# A nanobody against the mini-circle protein

The target is the mini-circle protein from Actinomycetes, possibly just one domain of it. The nanobody meets it where two helical segments lie beside a loop and a stretch of strand. Every structure and binding outcome here comes from a model's prediction, and none from an assay.

Target sequence: MMGIQVQGTAVDVERAALLRTLEEMRGNVRYTVRNLTDEQADQRTTASELCLGGVVKHLARGERHWIRFILDGDPGIDYADPQVLAGHLESMRMQEGETLAGLLAEYGETAQETERVVHGLPDLEVNQKLPSAPWWPEDAWWTARDVLLHLIAETAQHAGHCDIIRETLDGQKTMG

Starting nanobody: EVQLVESGGGLVQAGGSLRLSCVASGISISGKLMAWYRQPPGNERDWVATILRDSTYYADSVKGRFTVSRDNAKNTLYLQMNSLEPEDTATYYCWDVLNNIWGQGTLVTVSS

Computed backbone of the complex, before any changes:
Amino acid sequence: MMGIQVQGTAVDVERAALLRTLEEMRGNVRYTVRNLTDEQADQRTTASELCLGGVVKHLARGERHWIRFILDGDPGIDYADPQVLAGHLESMRMQEGETLAGLLAEYGETAQETERVVHGLPDLEVNQKLPSAPWWPEDAWWTARDVLLHLIAETAQHAGHCDIIRETLDGQKTMG
Amino acid sequence: EVQLVESGGGLVQAGGSLRLSCVASGISISGKLMAWYRQPPGNERDWVATILRDSTYYADSVKGRFTVSRDNAKNTLYLQMNSLEPEDTATYYCWDVLNNIWGQGTLVTVSS
Repeated sequence: MMGIQVQGTAVDVERAALLRTLEEMRGNVRYTVRNLTDEQADQRTTASELCLGGVVKHLARGERHWIRFILDGDPGIDYADPQVLAGHLESMRMQEGETLAGLLAEYGETAQETERVVHGLPDLEVNQKLPSAPWWPEDAWWTARDVLLHLIAETAQHAGHCDIIRETLDGQKTMG
Repeated sequence: EVQLVESGGGLVQAGGSLRLSCVASGISISGKLMAWYRQPPGNERDWVATILRDSTYYADSVKGRFTVSRDNAKNTLYLQMNSLEPEDTATYYCWDVLNNIWGQGTLVTVSS
């Protein structure tokens, strides 16, 4: 029995559920990229420009970005800037010197950081103003809960992308 | 090397006050998510207080009696403990949450 269970039971239960669900979605992504070479992870196998390694990179760095957003808020990036947009597109592809193993290690480090930050927060209502971007309403705010829900949704969506990319590559997939 | 070093613990009578310090070296604590935890004898670590940017948060058991603050110029986190009770007896730790760095702790004993 943990000494904090009675006082924080509802919050602890919610954090555990959100973190468990996120980890399950990360697990689906990791499973779809199992036993691949770097060349296979870099292949575009569908009409999309996505590759498996690029998705892992995007998820790792996107998750780190959102967790740091809970702590530090808007970094001041102008997403309407064409150079920022070009950098975002580059983040969806494997670059020279990157390996699938290295990107998976980065993803694991990010996951550990998420666990620590979420457990260290006083509650999930801590919030920040969203950055200026074409897809956000003006003056929108997100709580830590909103960030975790967004990460779950985005990771699940990309796990589905990974399934289709992987199936096209060699017939393997997460769910049959 | 990054370190957090707590100090200011000791023996104090119920109703008294103590101020704990947590001096950071190798990192800046400015604006960061930092917390105080305490471990009563024979028990798990319990959350005491958290500071994130300029906002402070407290466990119900210490609210109104304890105040967390930081001095960016001294790179030091503080815990001001007033109206101490015997139940506050514990080893007190500071934690840099993002970097997962704990101090070694400072013992506070509150006698009745």

Residues are numbered sequentially along each chain, not by an antibody scheme. All replacements are in the nanobody, and each mutant is built on and compared with the current lead, initially the starting design.

## The CDR loops on the target's helices

What does tyrosine in place of both Leu52 and Leu98 do? The mutant is predicted to bind far worse. Both leucines rested on the target's Leu71, and Leu98 also touched its Arg68 and Glu113. The rings may be too bulky, but without a reliable pose this is a guess.

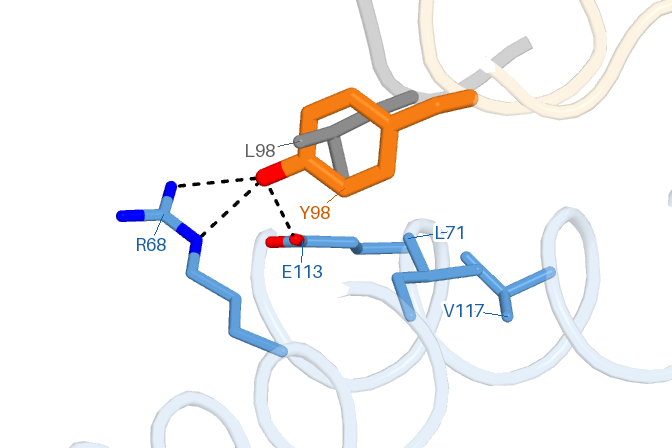
Tyrosine in place of Leu98 near the target's Arg68, Leu71 and Glu113, with old side chains gray, new ones orange and target residues blue. These views use one predicted model apiece and draw its polar contacts as dashes; a bond that most other predictions lack is treated as absent in the text.

And tryptophan in place of Tyr57, with isoleucine in place of Val97? Predicted affinity rises, and this becomes the current lead. Trp57 keeps tyrosine's contact with the target's Pro122 and reaches Val126. Where valine only grazed the target, Ile97 packs against Arg116 and Gly120, with a backbone hydrogen bond to Arg116. Both plausibly bury more nonpolar surface.

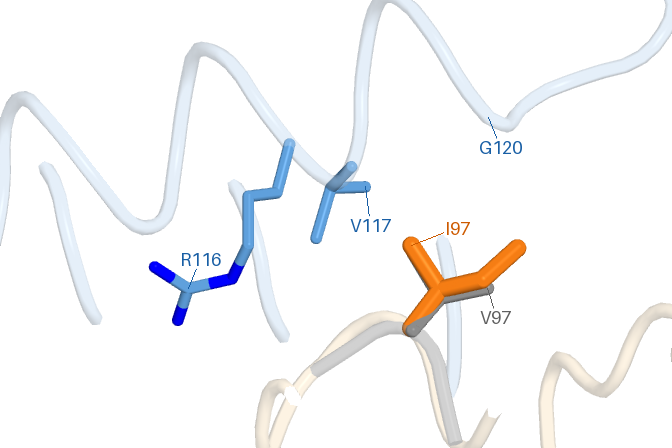
Isoleucine in place of Val97, by the target's Arg116, Val117 and Gly120.

How does glutamate fare in place of both Leu33 and Asn100? It is predicted to impair binding severely, leaving no dependable pose. Asn100 lay against the target's Arg116, which might welcome an acid. Leu33, however, sat on the target's Leu71 and Leu121, where burying a charge is probably costly.

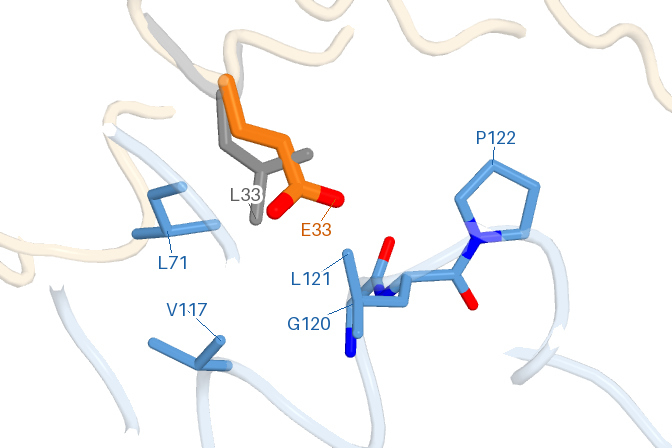
Glutamate in place of Leu33, overlaid on the earlier pose near the target's Leu71 and Leu121.

What about valine in place of Ile97 and glutamate in place of Leu98? Predicted affinity falls steeply, and the model cannot place the nanobody with confidence. Valine was tolerated in the starting design, so suspicion falls on Glu98, which puts an acid where leucine touched the target's Leu71, Val117 and acidic Glu113.

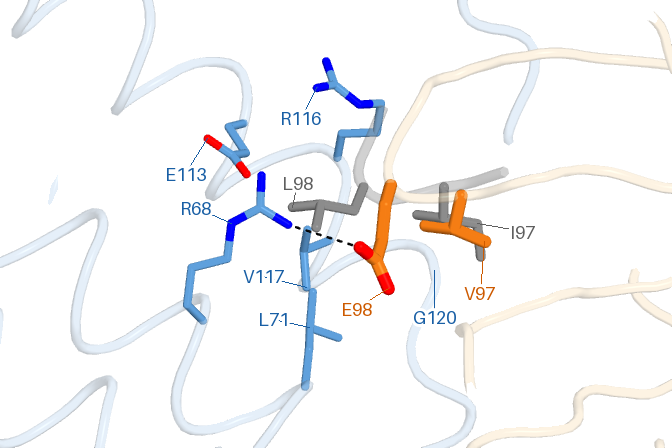
Valine at 97 and glutamate at 98, near the target's Leu71, Glu113 and Arg116.

Does tyrosine in place of Trp95, with aspartate in place of Asn100, make a difference? Predicted binding is about the same, so the lead stays. The smaller ring loses most of its contact with the target's Arg116, while Asp100 leans on that arginine as asparagine did, without a salt bridge.

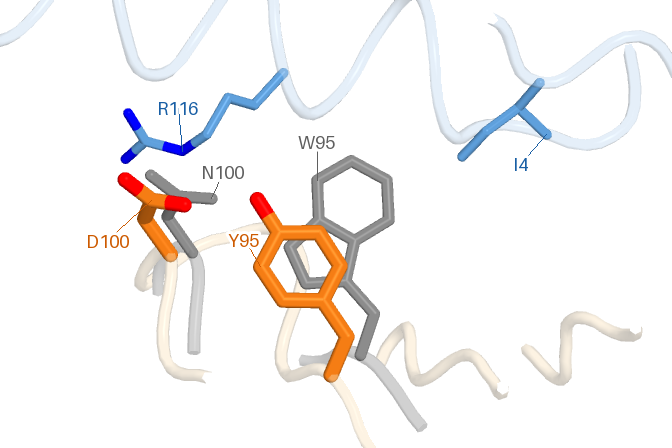
Tyrosine at 95 and aspartate at 100, with the target's Ile4 and Arg116.

## Around the target's Leu71

What follows from lysine in place of Leu33 and valine in place of Arg53? The mutant scores far below the lead in predicted binding and has no convincing pose. Lysine brings charge to a nonpolar patch, and valine cannot make arginine's hydrogen bonds to the target's backbone at Ile70, Leu71 and Asn127. Either could be responsible.

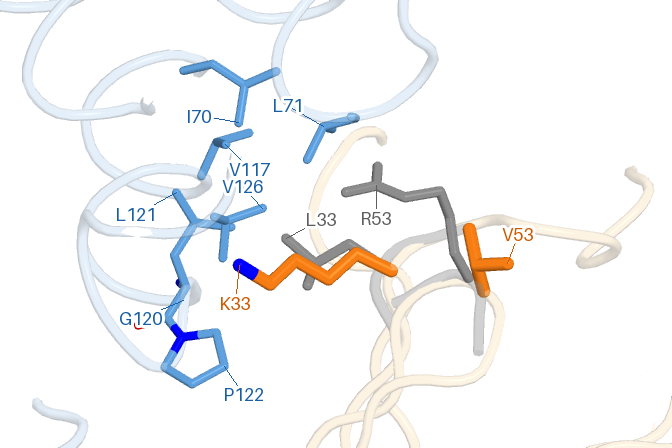
Lysine at 33 and valine at 53, overlaid on the earlier pose near the target's Ile70, Leu71 and Leu121.

How about tyrosine in place of Ile97 and glutamine in place of Leu98? Predicted affinity is much lower, with no trustworthy pose. Tyrosine may crowd the target's helix at Gly120, and glutamine may be a poor substitute for leucine against its Leu71 and Val117.

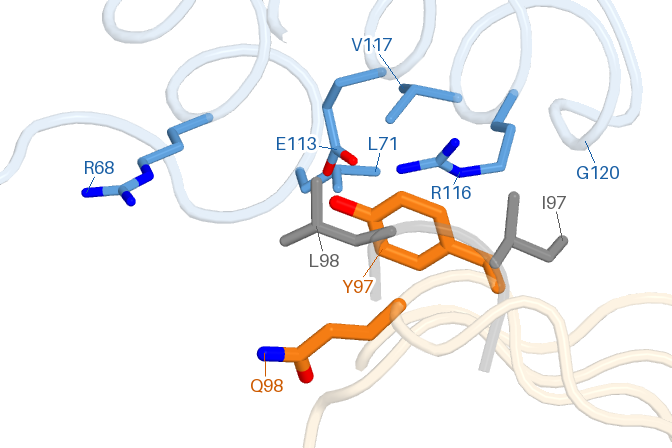
Tyrosine at 97 and glutamine at 98, near the target's Leu71, Val117 and Gly120.

What happens with glutamate in place of Leu33 and valine in place of Leu52? The pair is predicted to bind far worse, and no firm pose emerges. Both leucines covered the target's Leu71. Valine has less reach, but the recurrence of Glu33 points toward buried charge as a cause.

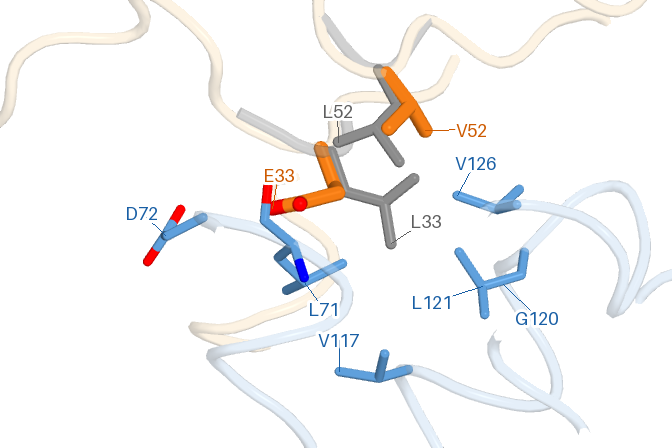
Glutamate at 33 and valine at 52, overlaid on the earlier pose near the target's Leu71 and Leu121.

And arginine in place of Ile97, with tyrosine in place of Leu98? Predicted affinity falls sharply, and the pose is uncertain. Arginine would bring positive charge to where isoleucine packed on the target's Arg116, while tyrosine may again fit badly near its Leu71.

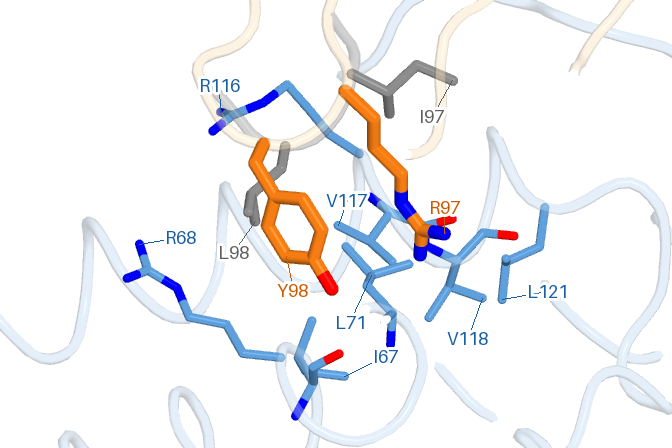
Arginine at 97 and tyrosine at 98, overlaid on the earlier pose near the target's Arg68, Leu71 and Arg116.

What does arginine in place of Leu98 do, alongside aspartate in place of Asn100? Together they are predicted to improve binding, and both are carried forward. Arg98 still packs on the target's Arg68 and Leu71 and adds a salt bridge to Asp72, despite the like charge of Arg68. Asp100 now forms a salt bridge with the target's Arg116.

The pose also shifts: the nanobody's Trp47 meets the target's Pro122, and Arg53 leaves the backbone of Ile70 and Leu71 to bond with Asn127 and Gln128. The charge pairs probably help, though neither replacement is tested alone.

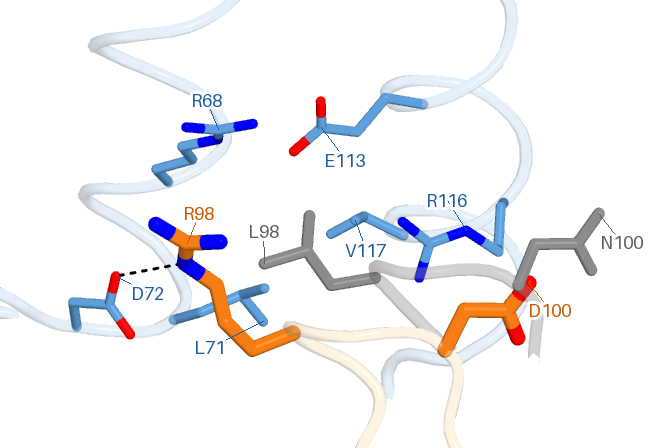
Arginine at 98 and aspartate at 100, with the target's Arg68, Asp72 and Arg116.

## The target's loop and its flanks

How does methionine in place of Leu33 fare with glutamine in place of Leu52? The mutant scores above the lead in predicted binding and succeeds it. In the shifted pose, Leu33 touched only the target's Leu71, whereas flexible, nonpolar methionine also reaches Leu121, Pro122 and Val126. Gln52 trades leucine's contact with Val126 for hydrogen bonds to the backbone of Ile70 and Leu71, which Arg53 had vacated.

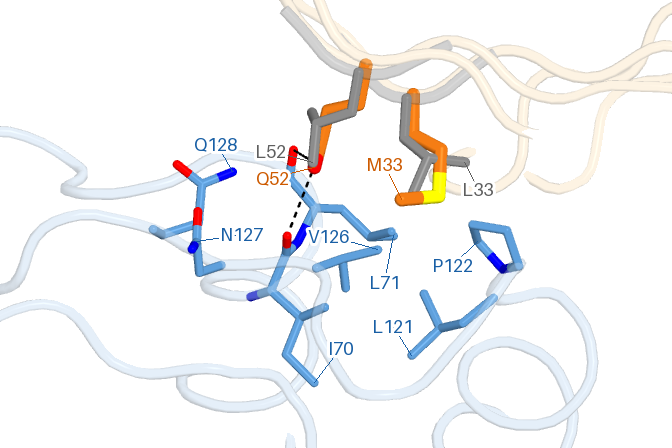
Methionine at 33 and glutamine at 52, with the target's Ile70, Leu71, Leu121 and Val126.

What about aspartate in place of Thr50 and threonine in place of Arg53? Predicted affinity is far lower, with no credible pose. Aspartate would set a charge against the target's Pro122, where Thr50 packed, and threonine is probably too short for arginine's bonds to Asn127 and Gln128.

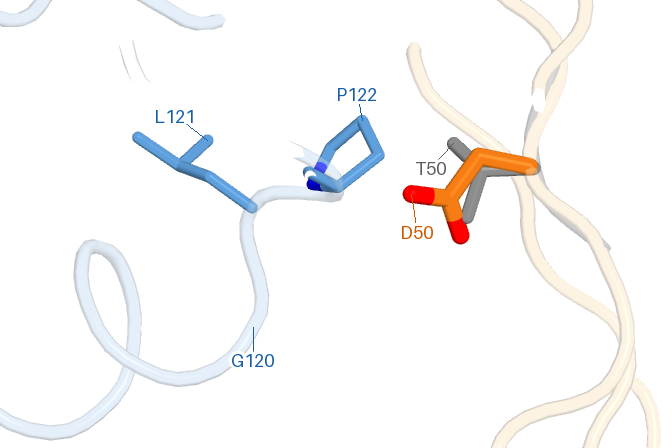
Aspartate in place of Thr50, overlaid on the earlier pose near the target's Pro122.

And isoleucine in place of Thr50, with tryptophan in place of Ile97? The mutant is predicted to bind worse. Ile50 still touches the target's Pro122, and Trp97 keeps isoleucine's contacts with Leu71 and Val117 but loses Gly120. Elsewhere, backbone hydrogen bonds appear, but the nanobody's Lys32 loses its salt bridge to the target's Asp72, Trp47 leaves Pro122 and Trp57 loses a hydrogen bond to Asp123. Extra bulk may be unsettling the fit.

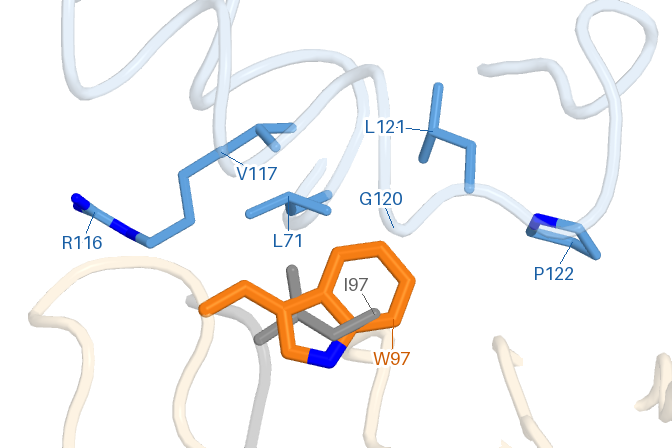
Tryptophan in place of Ile97, by the target's Leu71, Val117 and Gly120.

What comes of methionine in place of Gln52 and tyrosine in place of Arg98? They are predicted to impair binding greatly, and the pose becomes unreliable. Methionine cannot donate glutamine's hydrogen bonds to the target's backbone, and tyrosine cannot form a salt bridge with its Asp72. Both losses may matter.

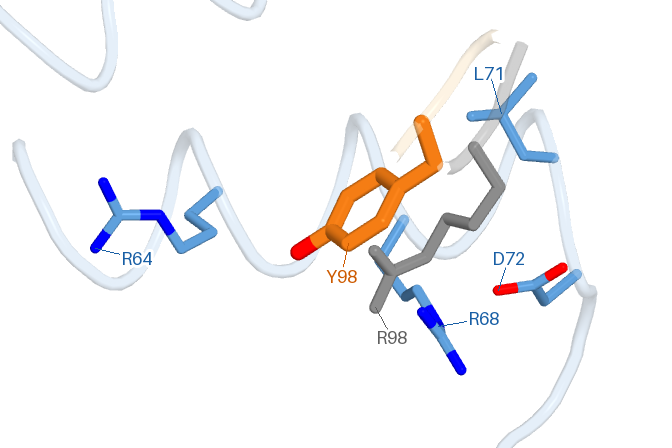
Tyrosine in place of Arg98, near the target's Arg68, Leu71 and Asp72.

What does lysine in place of Arg53 do, with glycine in place of Asp100? Predicted affinity falls. Lysine keeps the hydrogen bond to the target's Gln128 but loses those to Asn127, and glycine gives up the salt bridge to Arg116. A new contact between the nanobody's Trp102 and the target's Met2 apparently does not compensate.

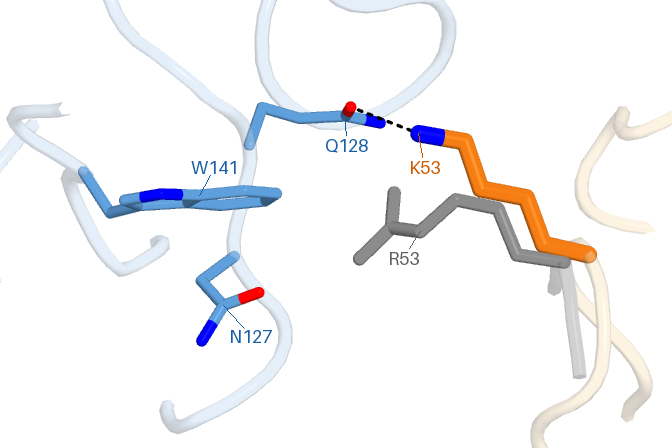
Lysine in place of Arg53, by the target's Asn127, Gln128 and Trp141.

## The whole interface

The best design carries Met33, Gln52, Trp57, Ile97, Arg98 and Asp100. It is predicted to bind far better than the starting nanobody, with a confidently modelled interface.

Final nanobody: EVQLVESGGGLVQAGGSLRLSCVASGISISGKMMAWYRQPPGNERDWVATIQRDSTWYADSVKGRFTVSRDNAKNTLYLQMNSLEPEDTATYYCWDIRNDIWGQGTLVTVSS

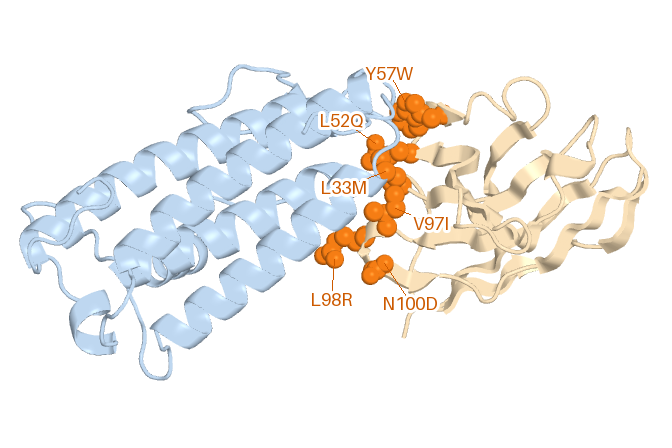
The final complex, with the target pale blue, the nanobody pale orange and side chains that differ from the start as orange spheres.

What does this target want from a binder? The predictions favor a nonpolar center: methionine at 33 over the target's Leu71 and Leu121, isoleucine at 97 against its Val117 and Gly120, and Trp47, Thr50 and Trp57 around its Pro122. Around that center they favor matched polar partners: Gln52 for the target's backbone at Ile70 and Leu71, Arg53 for its Asn127 and Gln128, Lys32 and Arg98 for its Asp72, and Asp100 for its Arg116.

Because replacements came in pairs, the warnings are inferences. The predictions disfavor charge at 33 or 50, bulky side chains at 97, tyrosine, glutamate or glutamine at 98, and anything that shortens the reach of Arg53.